The target is cellulose synthase subunit D from Succinivibrio, and the sequence used here may cover just one domain. Its binding site is built mostly from loops, with a few helix and strand residues among them.

Target sequence: MKSYFSTSYKQNENGYIEILLQIIKMMNINASNREVNDFLFEVGVNLANKHAVKNVDSLSGLHLEINDILTKMGFGVCQIEDADNHVIIKHHDLPVIDDGDFKNKWLQYFSVIMCGLYNSWFRQTGAPVELVCTIKEIIAPSDAVFEFKRVK

The starting design is a 66-residue minibinder: MEELGRNMEENYYRYMNEGDEAAKAEVERVYRQLDDAITTGRTDDSAARQLALRLKLYVIAMDKNN

Folding the sequences together gives this model.
Amino acid sequence: MKSYFSTSYKQNENGYIEILLQIIKMMNINASNREVNDFLFEVGVNLANKHAVKNVDSLSGLHLEINDILTKMGFGVCQIEDADNHVIIKHHDLPVIDDGDFKNKWLQYFSVIMCGLYNSWFRQTGAPVELVCTIKEIIAPSDAVFEFKRVK
Amino acid sequence: MEELGRNMEENYYRYMNEGDEAAKAEVERVYRQLDDAITTGRTDDSAARQLALRLKLYVIAMDKNN
Repeated sequence: MKSYFSTSYKQNENGYIEILLQIIKMMNINASNREVNDFLFEVGVNLANKHAVKNVDSLSGLHLEINDILTKMGFGVCQIEDADNHVIIKHHDLPVIDDGDFKNKWLQYFSVIMCGLYNSWFRQTGAPVELVCTIKEIIAPSDAVFEFKRVK
Repeated sequence: MEELGRNMEENYYRYMNEGDEAAKAEVERVYRQLDDAITTGRTDDSAARQLALRLKLYVIAMDKNN
């Protein structure tokens, strides 16, 4: 039985993911956890600026645009839910690594990058600066829940 | 739609910057009217839907229940 990874993108991305993980490890030697997370968030923002959403006129339209981009990047898929006083984003099939020592840390780092991506994509659809994407829950081995809501 | 959007953005920031509760209520009222018009088919164009999405996000941001 195959592992819970898709075979279509795992083999092509392992080396690049390892390079990214080593970069993050080296950053943590000389910077605080907050500084590393701020940098990773900005990486996500810059990626979303490069891969912008266009002509969005509904949350369902945004969902379709985002999933097209995520699929092409190999970052999994999402479902966006309206929860009245915030937006819930359920993200499935995040890229994973086969490294027992760093598997959970990798999910946290990549989820911060995804926060930057989601934050920028929502901003592109007209969300005000007071709404921010945060990680609500990380669900090993490859899922995460994000929340887009007002933060103080 | 453009003028309505500018007016609601002004109300949003009047609430966020100055605590103007009447401005908050106006954004909420216009969002509900626009959402109802879209849902019942009285208006059905992309500009109306884009504004409704933007106003929905303003309403979420104005909610103090975080």

On the target, L59, V87, F122, A127, P128, L131 and F148 offer nonpolar surface, while D57, D82, E130 and R150 carry charges. The binder meets them with its third helix and part of its first. Every structure and binding outcome here is computed, and nothing has been measured. Each variant is made from and compared with the working design, the best one up to that point.

## Variant 1

Q: Binder R49 and K56, on helix 3, form salt bridges with target D57 and D82, respectively. Say we introduce R49→K + K56→Y. Is the prediction a gain, a loss or no real change in binding?

A: A gain, and both mutations carry forward. K49 touches target D57 without the salt bridge, while Y56 hydrogen-bonds to target D82 and rests against L59. The ring's added packing may outweigh the lost charge pairs, though neither mutation is tested alone.

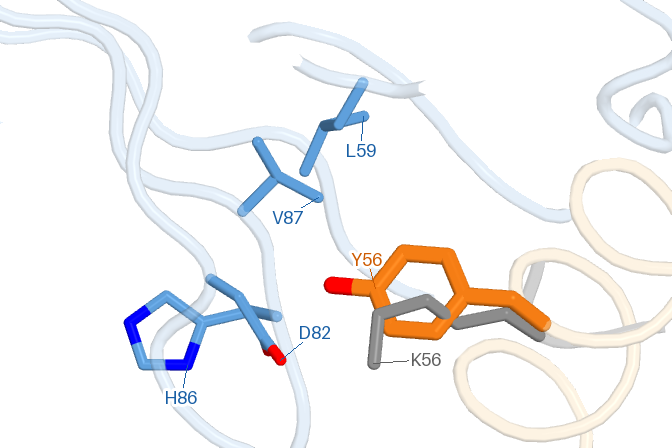
K56→Y near target L59, D82, H86 and V87, with the old side chain gray, the new one orange and target residues blue. Throughout, dashed lines are the polar contacts of just the one model drawn; the description keeps to bonds found in a majority of the models.

## Variant 2

Q: Binder A61, on helix 3, sits against target L131, and its backbone hydrogen-bonds to target R150. Claim: A61→L makes a better binder. Agree or disagree?

A: Disagree; it is predicted to bind far worse and is dropped. No reliable bound arrangement emerges. Alanine probably fits a space too tight for leucine's three extra carbons.

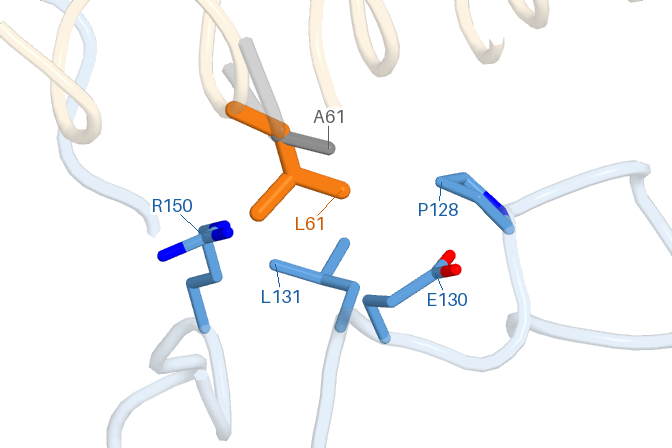
A61→L beside target P128, E130, L131 and R150.

## Variant 3

Q: Binder Y13, on helix 1, only grazes target P128, V129 and E130, and S46, on helix 3, hardly reaches target D57. Good or bad for binding: Y13→R + S46→H?

A: Good, by prediction, and both join the working design. R13 forms a salt bridge with target E130, while H46 lies against target N55 and hydrogen-bonds to D57. Two marginal contacts become defined interactions with acidic groups, and either or both could explain the gain.

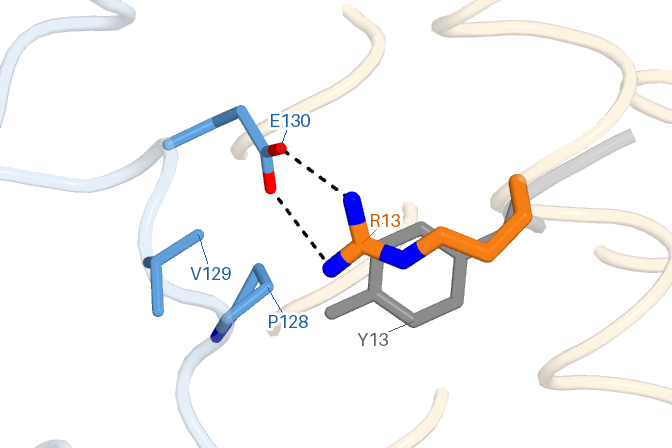
Y13→R beside target P128, V129 and E130.

## Variant 4

Q: Binder R13 pairs with target E130, and K49 leans on target D57. Is R13→N + K49→Y worth synthesizing for tighter binding?

A: No, it is expected to bind far worse, so the working design stands. The binder cannot be placed with confidence. Removing two positive charges that face acidic residues is a plausible cause.

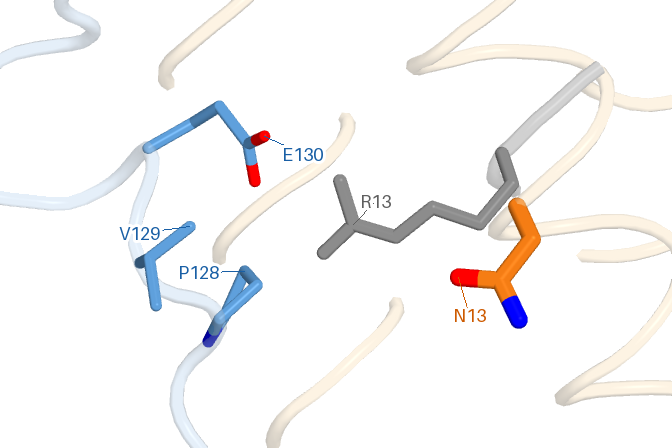
R13→N overlaid on the earlier design's pose, near target P128, V129 and E130.

## Variant 5

Q: Binder H46 touches target N55 and hydrogen-bonds to D57, which binder Q50 also contacts. Say we engineer in H46→N + Q50→I. Gain, loss or no real change?

A: A predicted loss, and neither is kept. I50 still meets target D57, but N46 scarcely reaches it. The missing hydrogen bond may be responsible, as may a nonpolar isoleucine beside a carboxylate.

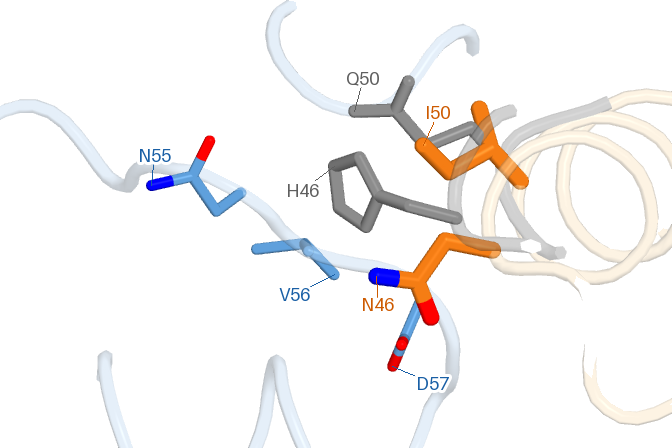
H46→N + Q50→I beside target N55, V56 and D57.

## Variant 6

Q: Binder L57, on helix 3, nestles among target F122, A127 and L131. Claim: L57→F improves on the working design. Agree or disagree?

A: Agree; modelled binding improves, and F57 is kept. The ring retains all three contacts and also reaches target F148. This single change suggests that the hydrophobic pocket has more room than leucine fills.

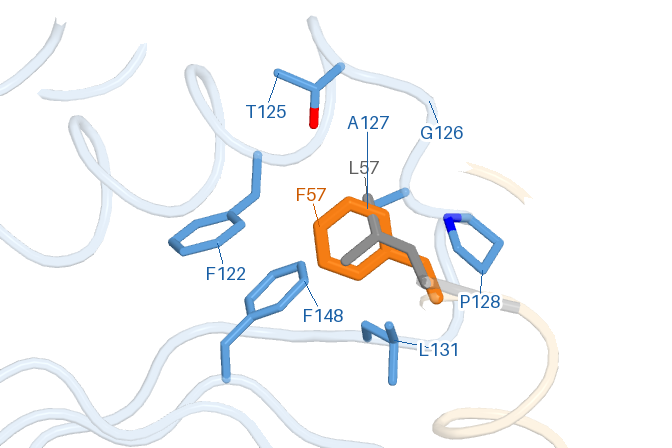
L57→F among target F122, A127, L131 and F148.

## Variant 7

Q: Binder R13 forms a salt bridge with target E130, and I60, on helix 3, contacts target N85, H86 and L131. Good or bad for binding: R13→Y + I60→W?

A: Bad in the prediction, so both are set aside. Y13 gives up the salt bridge. W60 adds target V87 and F148 and a hydrogen bond to the N85 backbone, but binder F57 loses target F148. The new contacts apparently do not repay those lost.

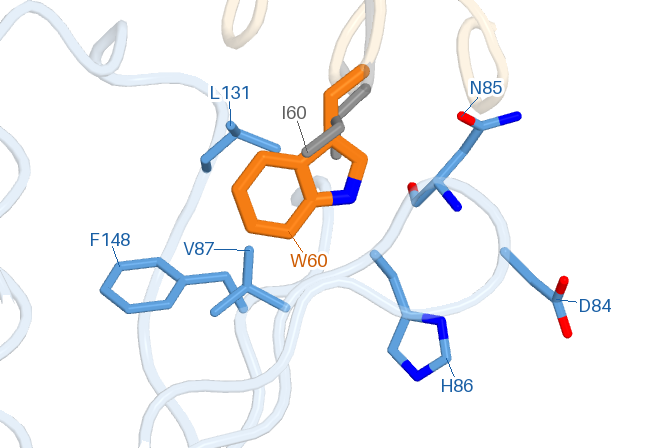
I60→W among target N85, H86, V87, L131 and F148.

## Variant 8

Q: Binder R54, on helix 3, lies against target G126, and F57 reaches into the pocket as far as target F148. If the goal is tighter binding, is R54→N + F57→L worth making?

A: No, computed binding is worse, and the working design stays. N54 hydrogen-bonds to the backbone of target G126, but L57 falls short of F148. Poorer pocket filling would agree with variant 6, although N54 may share the blame.

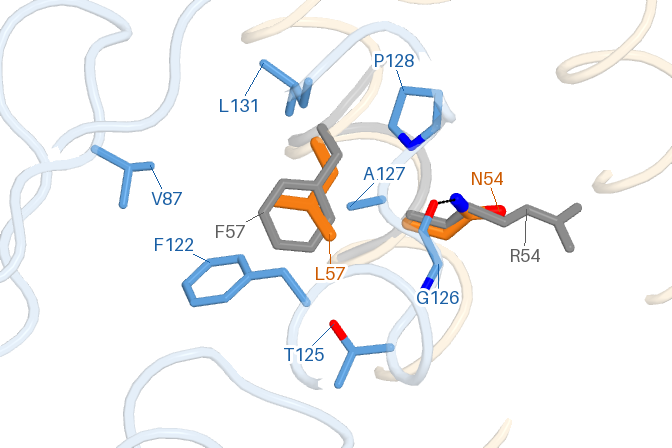
R54→N + F57→L near target F122, G126, A127 and L131.

## Variant 9

Q: Late in helix 3, binder Y58 rests on target P128, and M62 just brushes target R150. Suppose we make Y58→W + M62→W. Gain, loss or no real change?

A: A large predicted loss, and the pair is dropped. The tryptophans make much the same contacts as their predecessors, while binder M16 loses target R150 and binder I60 loses target H86. These small shifts do not explain so large a fall.

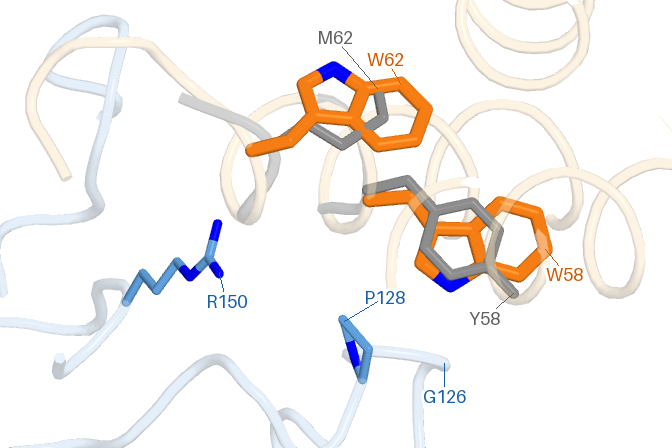
Y58→W + M62→W near target G126, P128 and R150.

## Variant 10

Q: Binder L53, on helix 3, touches target D57 and S58, and F57 occupies the nonpolar pocket. Claim: L53→W + F57→R binds better than the working design. Agree or disagree?

A: Disagree; it is predicted to be far worse and is discarded. There is no trustworthy complex to inspect. Burying arginine's charge among hydrophobic residues is probably costly, and tryptophan may crowd the target loop.

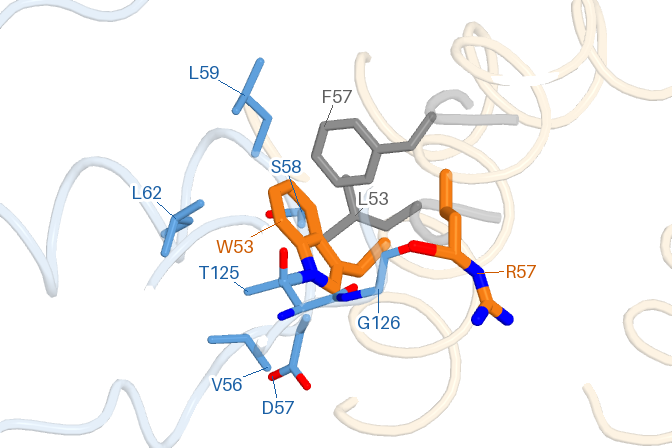
L53→W + F57→R near target D57, S58, L59 and T125.

## Variant 11

Q: Binder I60 sits against target N85, H86 and L131, one helical turn from binder Y56. Good or bad for binding: I60→W alone?

A: Bad, as modelled, so I60 stays. W60 again hydrogen-bonds to the target N85 backbone and reaches V87 and F148. Meanwhile binder Y56 loses V87 and binder F57 loses F148, suggesting that three aromatic side chains compete for the same surface.

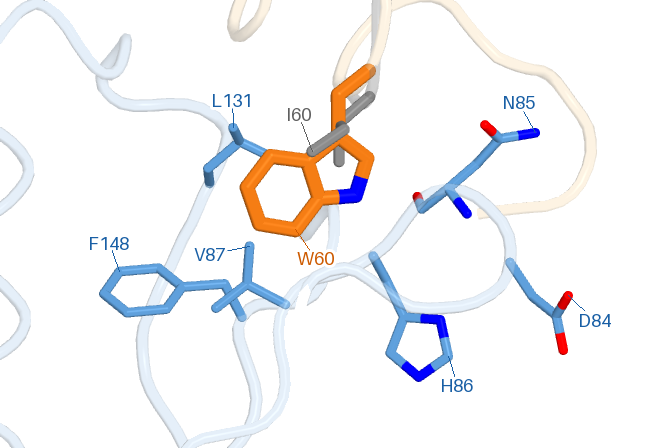
I60→W beside target N85, H86, V87, L131 and F148.

## Variant 12

Q: Binder Y12, on helix 1, covers target P128 and hydrogen-bonds to E130, while K49 touches target D57. Is Y12→E + K49→D worth synthesizing for a tighter complex?

A: No, predicted binding is far worse, and neither is kept. The binder finds no convincing placement. Both mutations put a negative charge beside a target acid, so repulsion is a likely cause, along with the loss of tyrosine's packing.

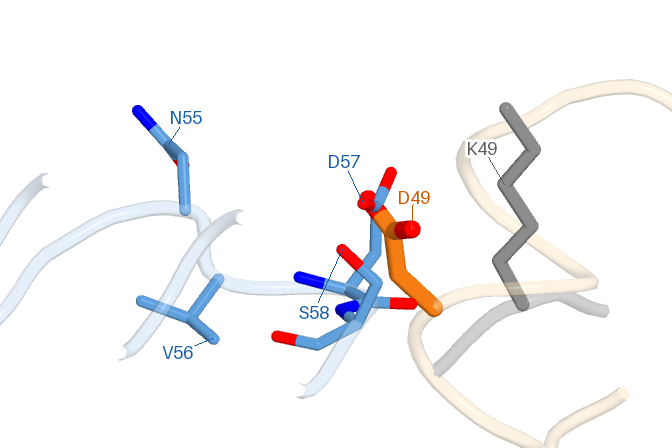
K49→D overlaid on the earlier design's pose, near target N55, V56, D57 and S58.

## Variant 13

Q: Binder M16, on helix 1, contacts target E130 and R150. Say we substitute M16→L. Gain, loss or no real change?

A: No real change in predicted binding, and M16 remains. Leucine keeps the contact with target E130 but not R150, which suggests that the latter adds little.

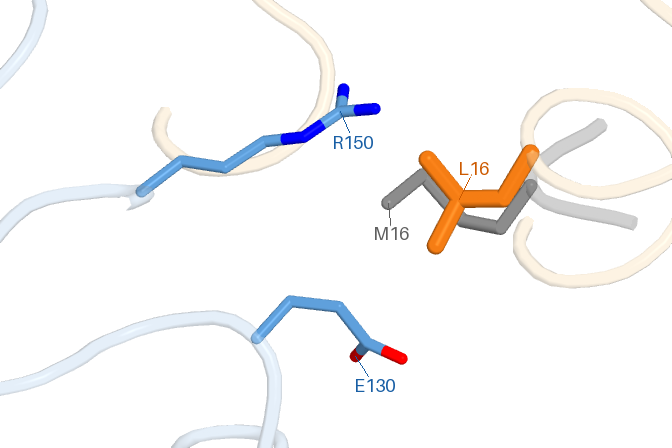
M16→L beside target E130 and R150.

## Variant 14

Q: Binder K49 meets target D57, and R54 meets target G126. Claim: K49→L + R54→I gives a better binder. Agree or disagree?

A: Disagree; computed binding is far worse, and the working design holds. The complex is too uncertain to show new contacts. Replacing two positive, flexible side chains with branched hydrocarbons may weaken attraction to this acid-rich site.

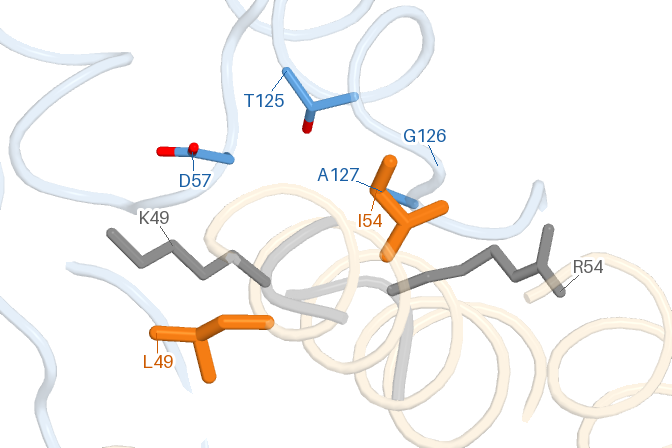
K49→L + R54→I overlaid on the earlier design's pose, near target D57, T125, G126 and A127.

## Variant 15

Q: Binder Y56 touches target L59 and V87 and hydrogen-bonds to D82, while F57 contacts target F122, A127, L131 and F148. Good or bad for binding: Y56→F + F57→Y?

A: Neither, by prediction, so the pair is not adopted. F56 keeps its packing but loses the hydrogen bond. Y57 gains one to target T125 but no longer reaches F148. These trades may roughly cancel.

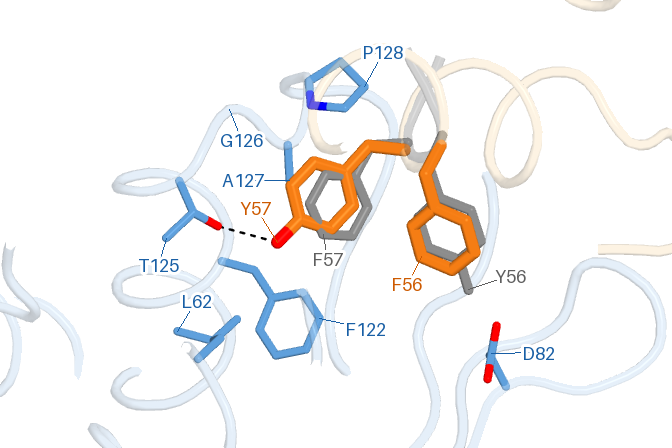
Y56→F + F57→Y near target D82, F122, T125 and A127.

## Variant 16

Q: Binder Y56 contacts target L59, D82 and V87, and I60 contacts target N85, H86 and L131. Is Y56→K + I60→W worth making for tighter binding?

A: Yes, likely so: predicted binding improves, and this becomes the working design. K56 restores the salt bridge with target D82. W60 spreads across target D82, D84, N85, H86, V87 and L131 and hydrogen-bonds to the D84 backbone, while binder F57 keeps target F148.

Compare variant 11, where the same tryptophan is unfavorable beside Y56. A slender, flexible lysine probably lets W60 settle without intruding on F57.

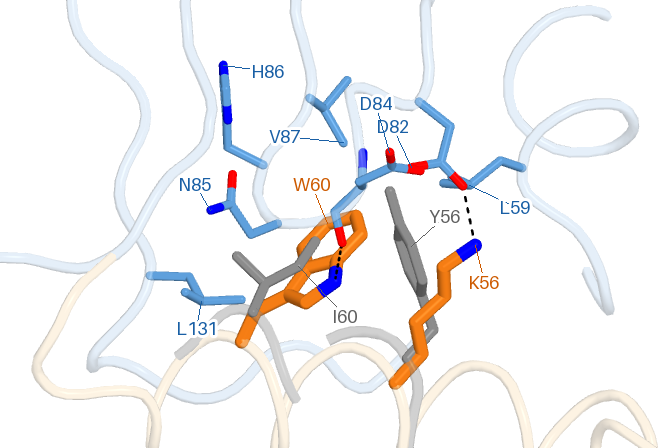
Y56→K + I60→W among target D82, D84, N85, V87 and L131.

## Variant 17

Q: Binder H46 hydrogen-bonds to target D57, and F57 now touches target L59 as well as its usual pocket. Say we add H46→R + F57→W. Gain, loss or no real change?

A: No real change is predicted, and the working design stays. R46 forms a salt bridge with target D57 and a hydrogen bond to the N55 backbone. W57 hydrogen-bonds to target T125 but loses L59, and binder W60 loses target L131. New polar contacts may be offset by lost packing.

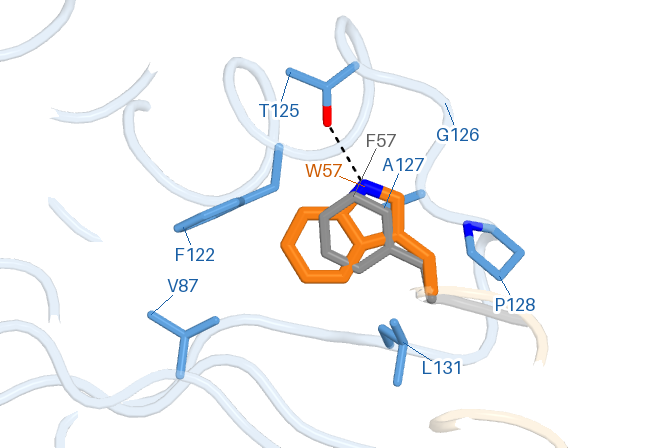
F57→W among target V87, F122, T125, L131 and F148.

## Variant 18

Q: In the binder's tail, K64 only skims target R150, while N66 contacts target N85 and R150 and hydrogen-bonds to N85 and K152. Claim: K64→G + N66→S binds better. Agree or disagree?

A: Disagree; modelled binding is worse, and neither is kept. G64 remains marginal, and S66 makes no lasting target contact. Serine may be too short to anchor the tail, and glycine may loosen it further.

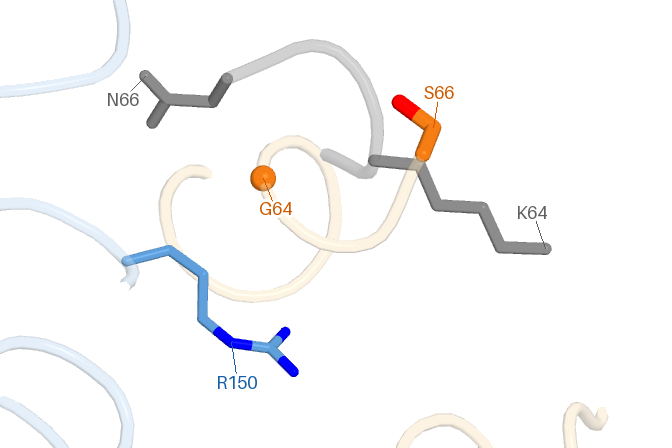
K64→G + N66→S near target R150, with the old binder overlaid on the new pose.

## What the target wants

The best design overall is variant 16, predicted to bind far better than the start. It carries Y13→R + S46→H + R49→K + L57→F + I60→W, with position 56 back at its starting lysine.

Final sequence: MEELGRNMEENYRRYMNEGDEAAKAEVERVYRQLDDAITTGRTDDHAAKQLALRLKFYVWAMDKNN

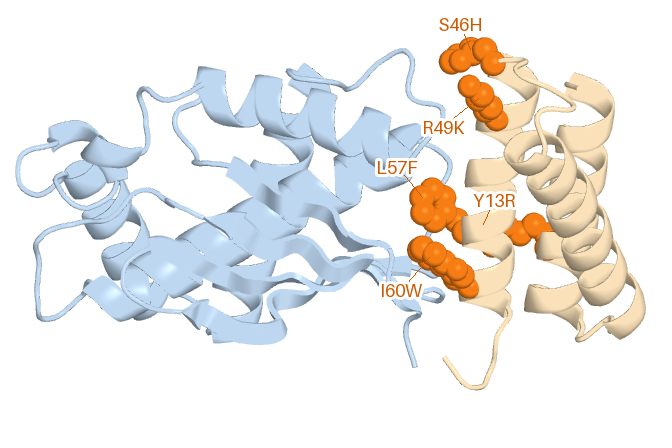
The whole final complex, with the target pale blue, the binder pale orange and side chains that differ from the start as orange spheres.

The predictions favor a hydrophobic center on helix 3. Binder position 57 suits an aromatic ring against target F122, A127, L131 and F148: phenylalanine beats leucine, and tyrosine and tryptophan appear tolerated within paired changes. Position 60 favors tryptophan when position 56 is a lysine paired with target D82. Position 61 is best left small, and L53 and Y58 supply flanking packing.

Around this center, the predictions favor positive or hydrogen-bonding partners for the target's acids: binder Y12 and R13 for target E130, and binder H46 and K49 for target D57. Binder N66 ties down the tail, while position 16 accepts methionine or leucine.

They disfavor leucine at 61 and aromatic rings at 56, 57 and 60 all at once. On the less direct evidence of paired mutations, they also argue against acids facing target D57 or E130, a charge in the hydrophobic pocket, tryptophans at both 58 and 62, and removing the positive charge from binder position 49.